Side-chain changes in a minibinder against cytochrome b-c1 complex subunit 7

The target was cytochrome b-c1 complex subunit 7 from Ostreidae.

Target sequence: MAKAVANRSLSYKIKRWMYYKSYFPSLGLWRDDMLRETPFLKEALKRCPREDLEARNYRIARATVLFNNRIQLPEDQWTKLDEDRLYLTPIMKQIQKEVKEREEYEKSK

Starting binder sequence: SPSQKAREELAQAVYDIVTYYKEYVQNLPVMITPQQVAEEMLKIYRDFGFKNPKISEKELAERIQEAVDSEDADEYIEEIIKILLN

Structure prediction before any mutation:
């Protein structure tokens, strides 16, 4: 525990500040639940593991009810930065890489 | 005057703040304003022992927004760092 705490930098504290200043943790959302609807996101969702999709669907449904009723979760139930896993971001990065490689191939032919 | 280490740490903090903020606003419907980011950045500036910043909070917020709106924020971030370290 002490070693993990010693590795927390000012950069991490800034990231935590920004995270909890945002509205979405109070609705129980994860960062990747809120990614904008783009073709990259649509493709990433097709590749996403079923378990992550089911959890995403639950979190979004809950957040929608909370938002529509103008309610926030109790603070001890807010999404925590350390538990918020970026489950779509790496898939989207891979898709962006594949698109770039395809474009480079098309230019070279 | 602040040490070389403090100057390097401030520069890294400015880079981190702006890149994290840009990533958030590009991908997420966040409610954090550039003014709030500038305010927090100036708190960190003072926590490192720096005084009398050569930029107002308002102008700092404007430069942060310019960095966020750019395709390549590095030049804008470096300019912010230069101003704060001057």
């Amino acid at each position: 525990m002490a070693k993990a705490v010693a590795n927390r930098s000012l950069s991490y504290k800034i990231k935590r500040w920004m995270y909890y200043k945002s509205y979405f943790p109070s609705l129980g959302l994860w960062r990747d639940d809120m990614l904008r609807e783009t073709p990259f996101l649509k493709e990433a969702l097709k590749r996403c593991p079923r378990e992550d999709l089911e959890a995403r669907n639950y979190r979004i449904a809950r957040a929608t009810v909370l938002f529509n009723n103008r309610i926030q979760l109790p603070e001890d139930q807010w999404t925590k930065l350390d538990e918020d896993r970026l489950y779509l971001t790496p898939i989207m990065k891979q898709i962006q890489k594949e698109v770039k490689e395809r474009e480079e191939y098309e230019k070279s032919k | 005057s602040p040490s070389q280490k403090a100057r390097e740490e401030l520069a890294q903090a400015v880079y981190d703040i702006v890149t994290y903020y840009k990533e958030y606003v590009q991908n997420l419907p966040v409610m954090i304003t550039p003014q709030q980011v500038a305010e927090e950045m100036l708190k960190i500036y003072r926590d490192f022992g720096f005084k009398n910043p050569k930029i107002s909070e308002k102008e700092l917020a404007e430069r942060i927004q310019e960095a966020v709106d750019s395709e390549d924020a590095d030049e804008y971030i470096e300019e912010i760092i230069k101003i704060l370290l001057n």

Nothing here was measured; every structure and outcome is a prediction.

The starting binder served as the template, the design to be mutated until a candidate surpassed it. The first candidate had alanine in place of Glu40, which sat in the binder's second helix and rested against the target's Trp17. It was inferior by the score. No reliable binding pose emerged, but alanine was probably too short to cover the tryptophan ring.

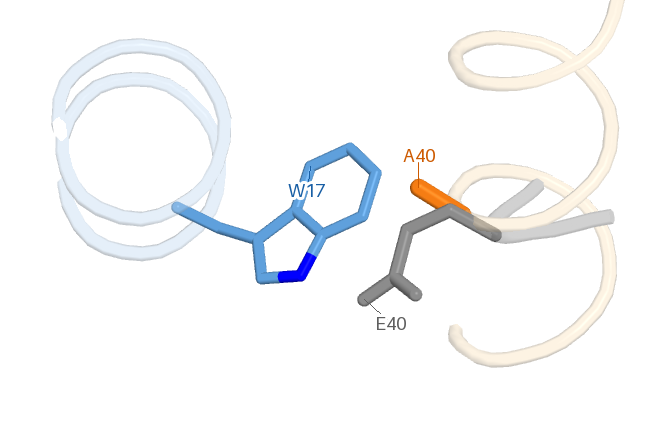
Alanine (orange) in place of Glu40 (gray), with the target's Trp17 (blue). The close-ups each come from a single predicted structure, whose polar contacts are dashed; only those that persist from model to model count as bonds in the text.

In the binder's first helix, glutamine went in place of Ile17, which touched the target's Ile14. The score put this candidate below the template. Its placement was uncertain, though a polar amide would plausibly make a poor partner for a hydrocarbon side chain.

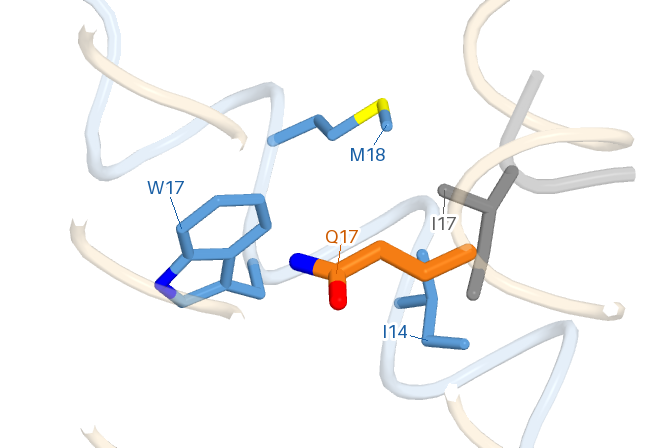
Glutamine in place of Ile17, with target residues Ile14, Trp17 and Met18.

Near the end of that helix, tyrosine was put in place of Gln26, which only grazed the target's Arg36. This candidate was inferior too. It could not be positioned with confidence, and so faint an original contact did not explain the loss.

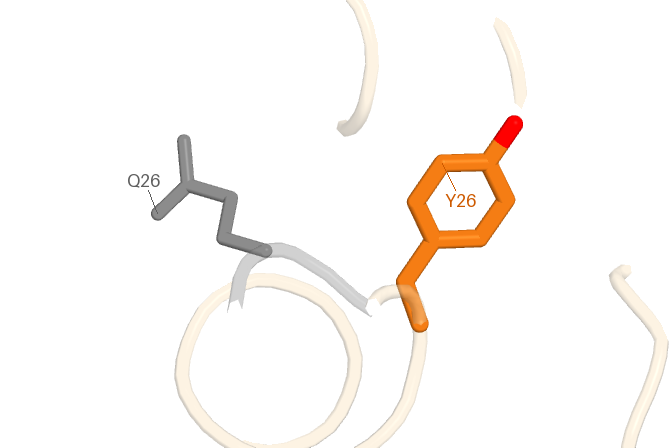
Tyrosine in place of Gln26, with the candidate laid onto the template's pose.

Valine in place of Glu40 changed the binder residue lying against the target's Trp17. By the score, the result was inferior. There was no dependable pose to inspect, but hydrophobic character alone apparently could not replace glutamate's reach or polar tip.

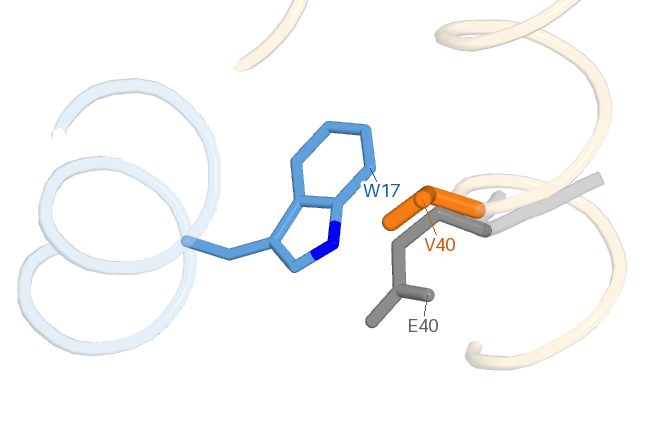
Valine in place of Glu40, with the target's Trp17.

The next candidate carried valine in place of Tyr21, a first-helix residue in contact with the target's Met18. It proved inferior to the template. Its contacts could not be established; a small branched side chain may have removed a surface on which the methionine rested.

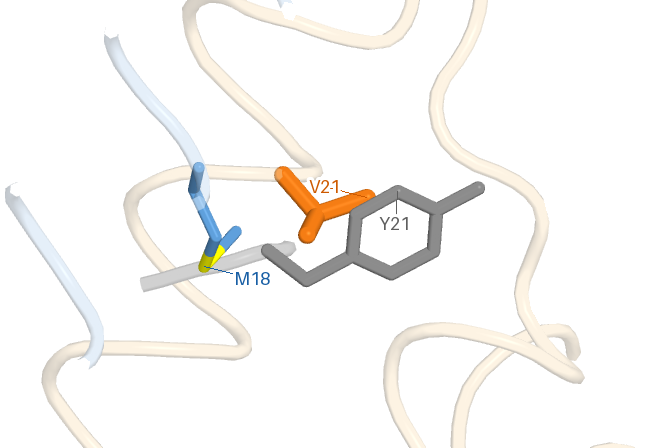
Valine in place of Tyr21, with the target's Met18.

In the binder's second helix, tryptophan stood in place of Ile44, a neighbor of the target's Ile14. The score was essentially unchanged, and the template kept isoleucine. The larger ring reached the target's Leu10 and Lys13 as well as Ile14, so a wider footprint was not in itself an advantage.

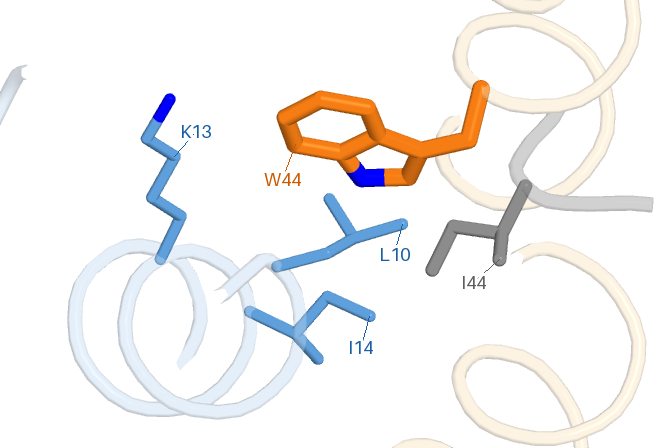
Tryptophan in place of Ile44, with target residues Leu10, Lys13 and Ile14.

Serine in place of Glu40 put a hydroxyl where the binder met the target's Trp17. This mutation was inferior by the score. The binding geometry was left in doubt, but serine, although able to form hydrogen bonds, presumably lacked the necessary length.

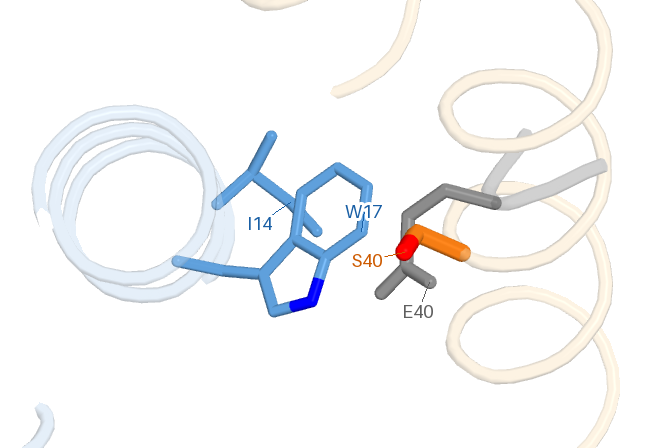
Serine in place of Glu40, with target residues Ile14 and Trp17.

Aspartate in place of Glu40 kept the binder's negative charge beside the target's Trp17, on a side chain one carbon shorter. The candidate came out inferior. It gave no trustworthy pose, yet the outcome suggested that charge was insufficient without glutamate's reach.

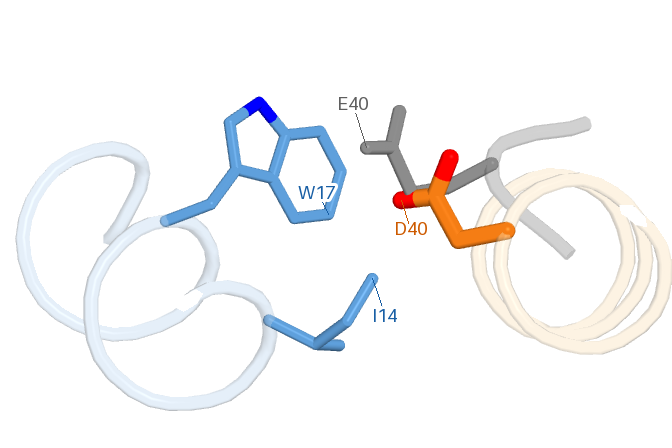
Aspartate in place of Glu40, with target residues Ile14 and Trp17.

Glutamine was then tried in place of Val25, a first-helix residue with no consistent target contact. It scored about level with the template and was not carried forward. Glutamine found no steady partner either. Elsewhere, binder Tyr20 met target Ser11 and binder Met31 met target Ser22, without evident benefit.

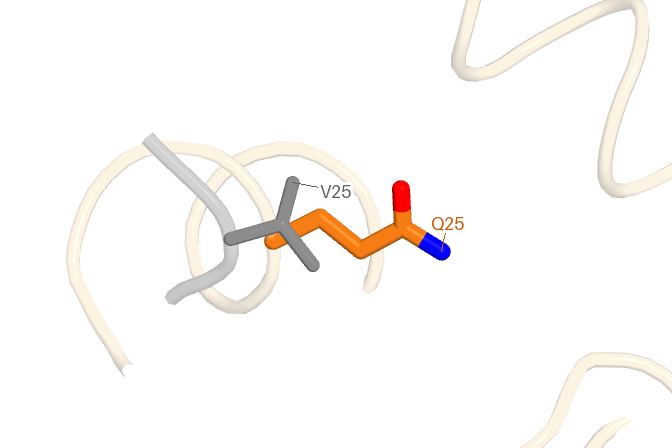
Glutamine in place of Val25, with no target residue near enough to draw.

Another candidate had proline in place of Glu40, opposite the target's Trp17. It was inferior by the score, and its position on the target was unresolved. Proline tends to disrupt helices, but it also shared a simpler likely fault with every replacement tried here: it was shorter than glutamate.

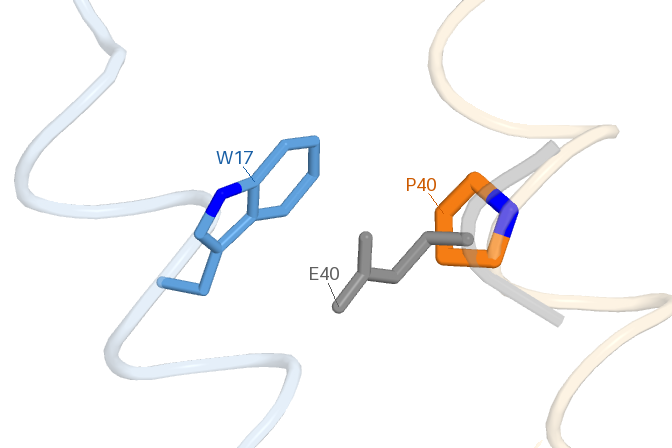
Proline in place of Glu40, with the target's Trp17.

In the first helix, leucine went in place of Tyr20, which lay against the target's Lys15 and Met18. This candidate was far superior by the score and became the template. Leucine kept both partners and added the target's Ile14, while the binder's Ile17, Ile32 and Gln36 all gained contact with the target's Trp17. A compact aliphatic side chain probably fitted this hydrophobic face better than the bulky phenol, letting the target's helix settle more snugly against the binder.

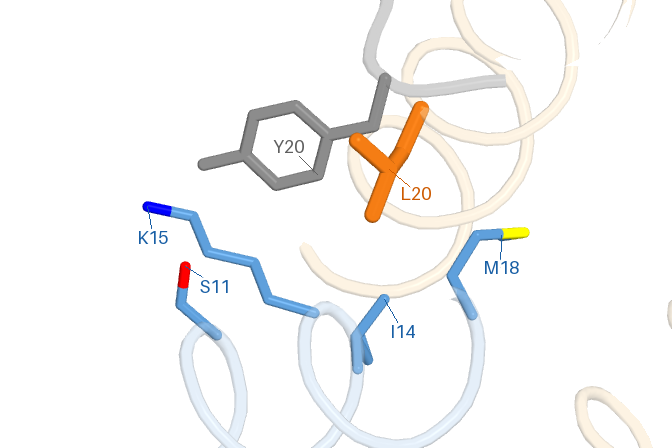
Leucine in place of Tyr20, with target residues Ser11, Ile14, Lys15 and Met18.

On the Leu20 template, methionine was put in place of Tyr21, a partner of the target's Met18. The result was greatly inferior. No convincing pose was obtained, but a flexible hydrophobic chain seemed unable to stand in for tyrosine's flat ring.

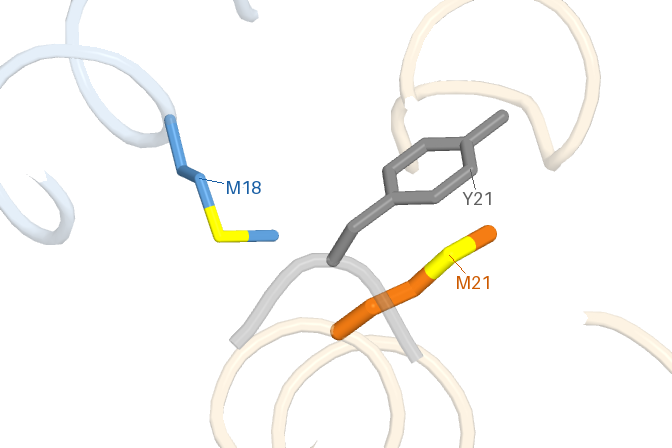
Methionine in place of Tyr21, with the target's Met18.

Leucine in place of Ile17 moved the branch point of a binder side chain that touched the target's Ile14 and Trp17. The score hardly moved, so isoleucine stayed. Leucine kept the same partners. Together with the earlier glutamine result, this suggested that hydrophobicity mattered more here than exact shape.

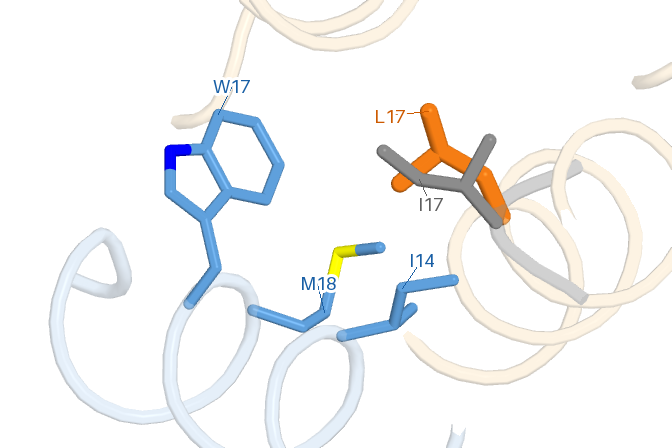
Leucine in place of Ile17, with target residues Ile14, Trp17 and Met18.

Isoleucine was next placed in the binder in place of Tyr21, beside the target's Met18. By the score it was far inferior, and its interface could not be read reliably. Valine, methionine and isoleucine all lacked tyrosine's ring and hydroxyl. Aromatic rings pair well with methionine sulfur, which made the ring a plausible requirement, although no candidate separated the two features.

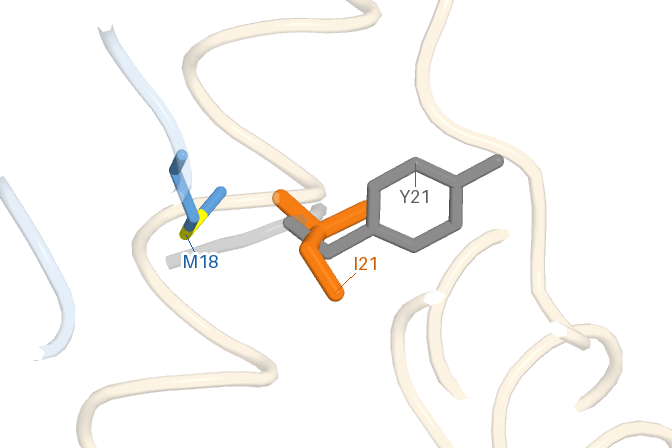
Isoleucine in place of Tyr21, with the target's Met18.

One turn farther along the helix, threonine went in place of Tyr24, which spanned the target's Met18, Tyr19 and Ser22. The candidate was inferior by a wide margin. Threonine merely brushed Met18, and the binder's Ile17 lost contact with the target's Trp17. The large ring had probably both covered its own patch and helped seat the target's helix.

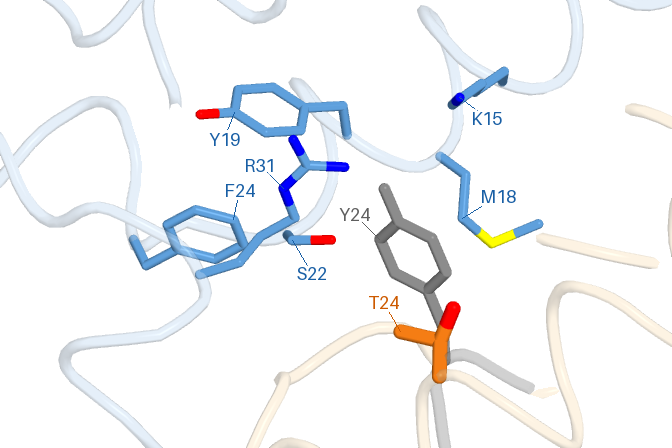
Threonine in place of Tyr24, with target residues Lys15, Met18, Tyr19, Ser22, Phe24 and Arg31.

In the loop after the binder's first helix, asparagine stood in place of Pro29, which leaned on the target's Met34. Far superior by the score, this candidate became the template, now carrying Leu20 and Asn29. The asparagine formed a backbone-to-backbone hydrogen bond with Met34 and also hydrogen-bonded to the target's Arg36. Binder residues Val25, Gln26 and Asn27 gained backbone hydrogen bonds to that arginine, although binder Ile32 lost contact with target Trp17. Proline has no backbone amide hydrogen and restricts the chain's shape, so its replacement may have freed the binder to pair with the target's loop.

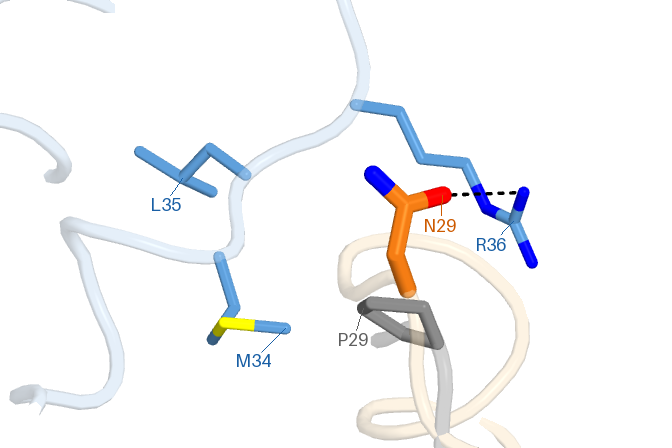
Asparagine in place of Pro29, with target residues Met34, Leu35 and Arg36.

Arginine in place of Asp16 reversed the charge of a first-helix residue that, in this template, lightly touched the target's Ser11 and Ile14. The two designs were comparable by the score, and aspartate remained. Arginine hydrogen-bonded to Ser11 and lay against Ile14, gains perhaps offset by the cost of ordering a long side chain.

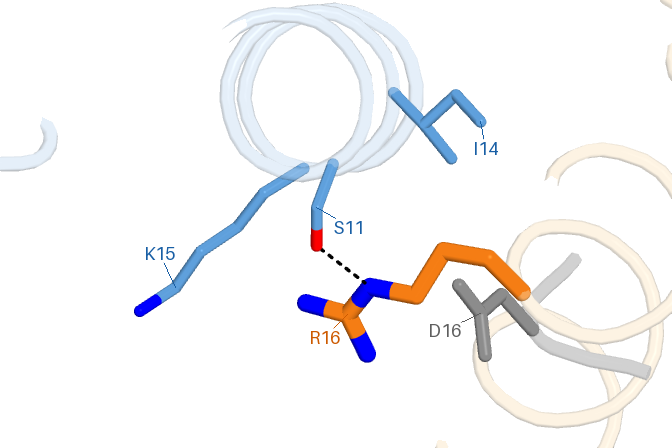
Arginine in place of Asp16, with target residues Ser11, Ile14 and Lys15.

Methionine was tried in place of Asn29, the binder loop residue hydrogen-bonded to the target's Met34 and Arg36. It was markedly inferior to the template. Methionine rested against Met34 but made neither bond. Because it too had a backbone amide hydrogen, merely lacking proline appeared insufficient; asparagine's polar side chain or its backbone preferences probably mattered as well.

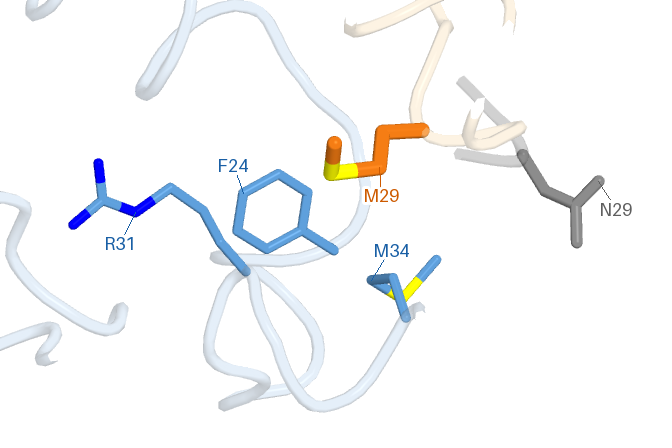
Methionine in place of Asn29, with the template laid onto the new pose and target residues Phe24, Arg31 and Met34 shown.

Farther along the loop, leucine went in place of Ile32, which contacted the target's Met18, Lys21 and Ser22. The score showed no real difference, and the template stood. Leucine kept Met18 and Lys21 and traded Ser22 for the target's Trp17, while binder Met31 reached target Tyr23. The exchange seemed roughly even.

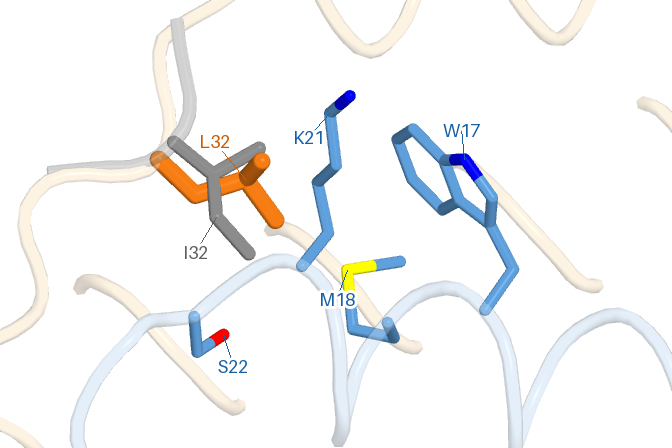
Leucine in place of Ile32, with target residues Trp17, Met18, Lys21 and Ser22.

The best design overall had leucine in place of Tyr20 and asparagine in place of Pro29. It was far superior to the starting binder by the score, and its interface was predicted with confidence.

Final binder sequence: SPSQKAREELAQAVYDIVTLYKEYVQNLNVMITPQQVAEEMLKIYRDFGFKNPKISEKELAERIQEAVDSEDADEYIEEIIKILLN

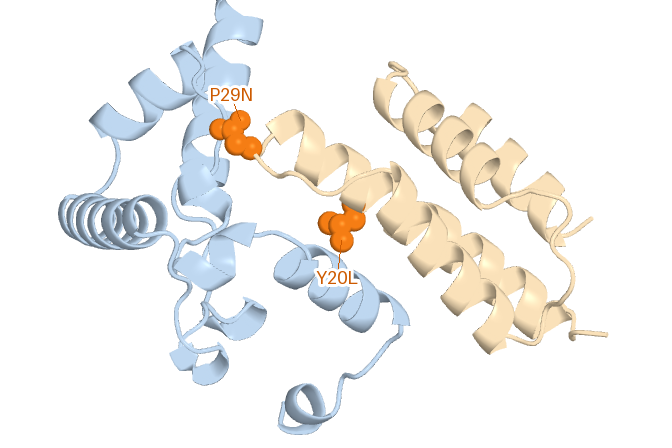
The final complex, with the target pale blue, the binder pale orange and the mutated side chains, Leu20 and Asn29, as orange spheres.

The predictions favored a binder that covered the target's hydrophobic helical face, formed by Leu10, Ile14, Trp17 and Met18, with well-fitted side chains. On the binder, that meant leucine at 20, isoleucine or leucine at 17, and tyrosines at 21 and 24 against the target's Met18. Glutamate was preferred at 40, where in the final model it both lay against and hydrogen-bonded to the target's Trp17. The target's loop at Met34 and Arg36 called for hydrogen bonds, supplied by the binder's Asn29 and the backbone just before it.

The predictions disfavored shorter residues at binder position 40, nonaromatic replacements at 21 and 24, glutamine at 17, tyrosine at 20 or 26, and proline or methionine at 29. Positions 16, 25, 32 and 44 each tolerated the mutation tried there, but extra contacts alone brought no predicted gain.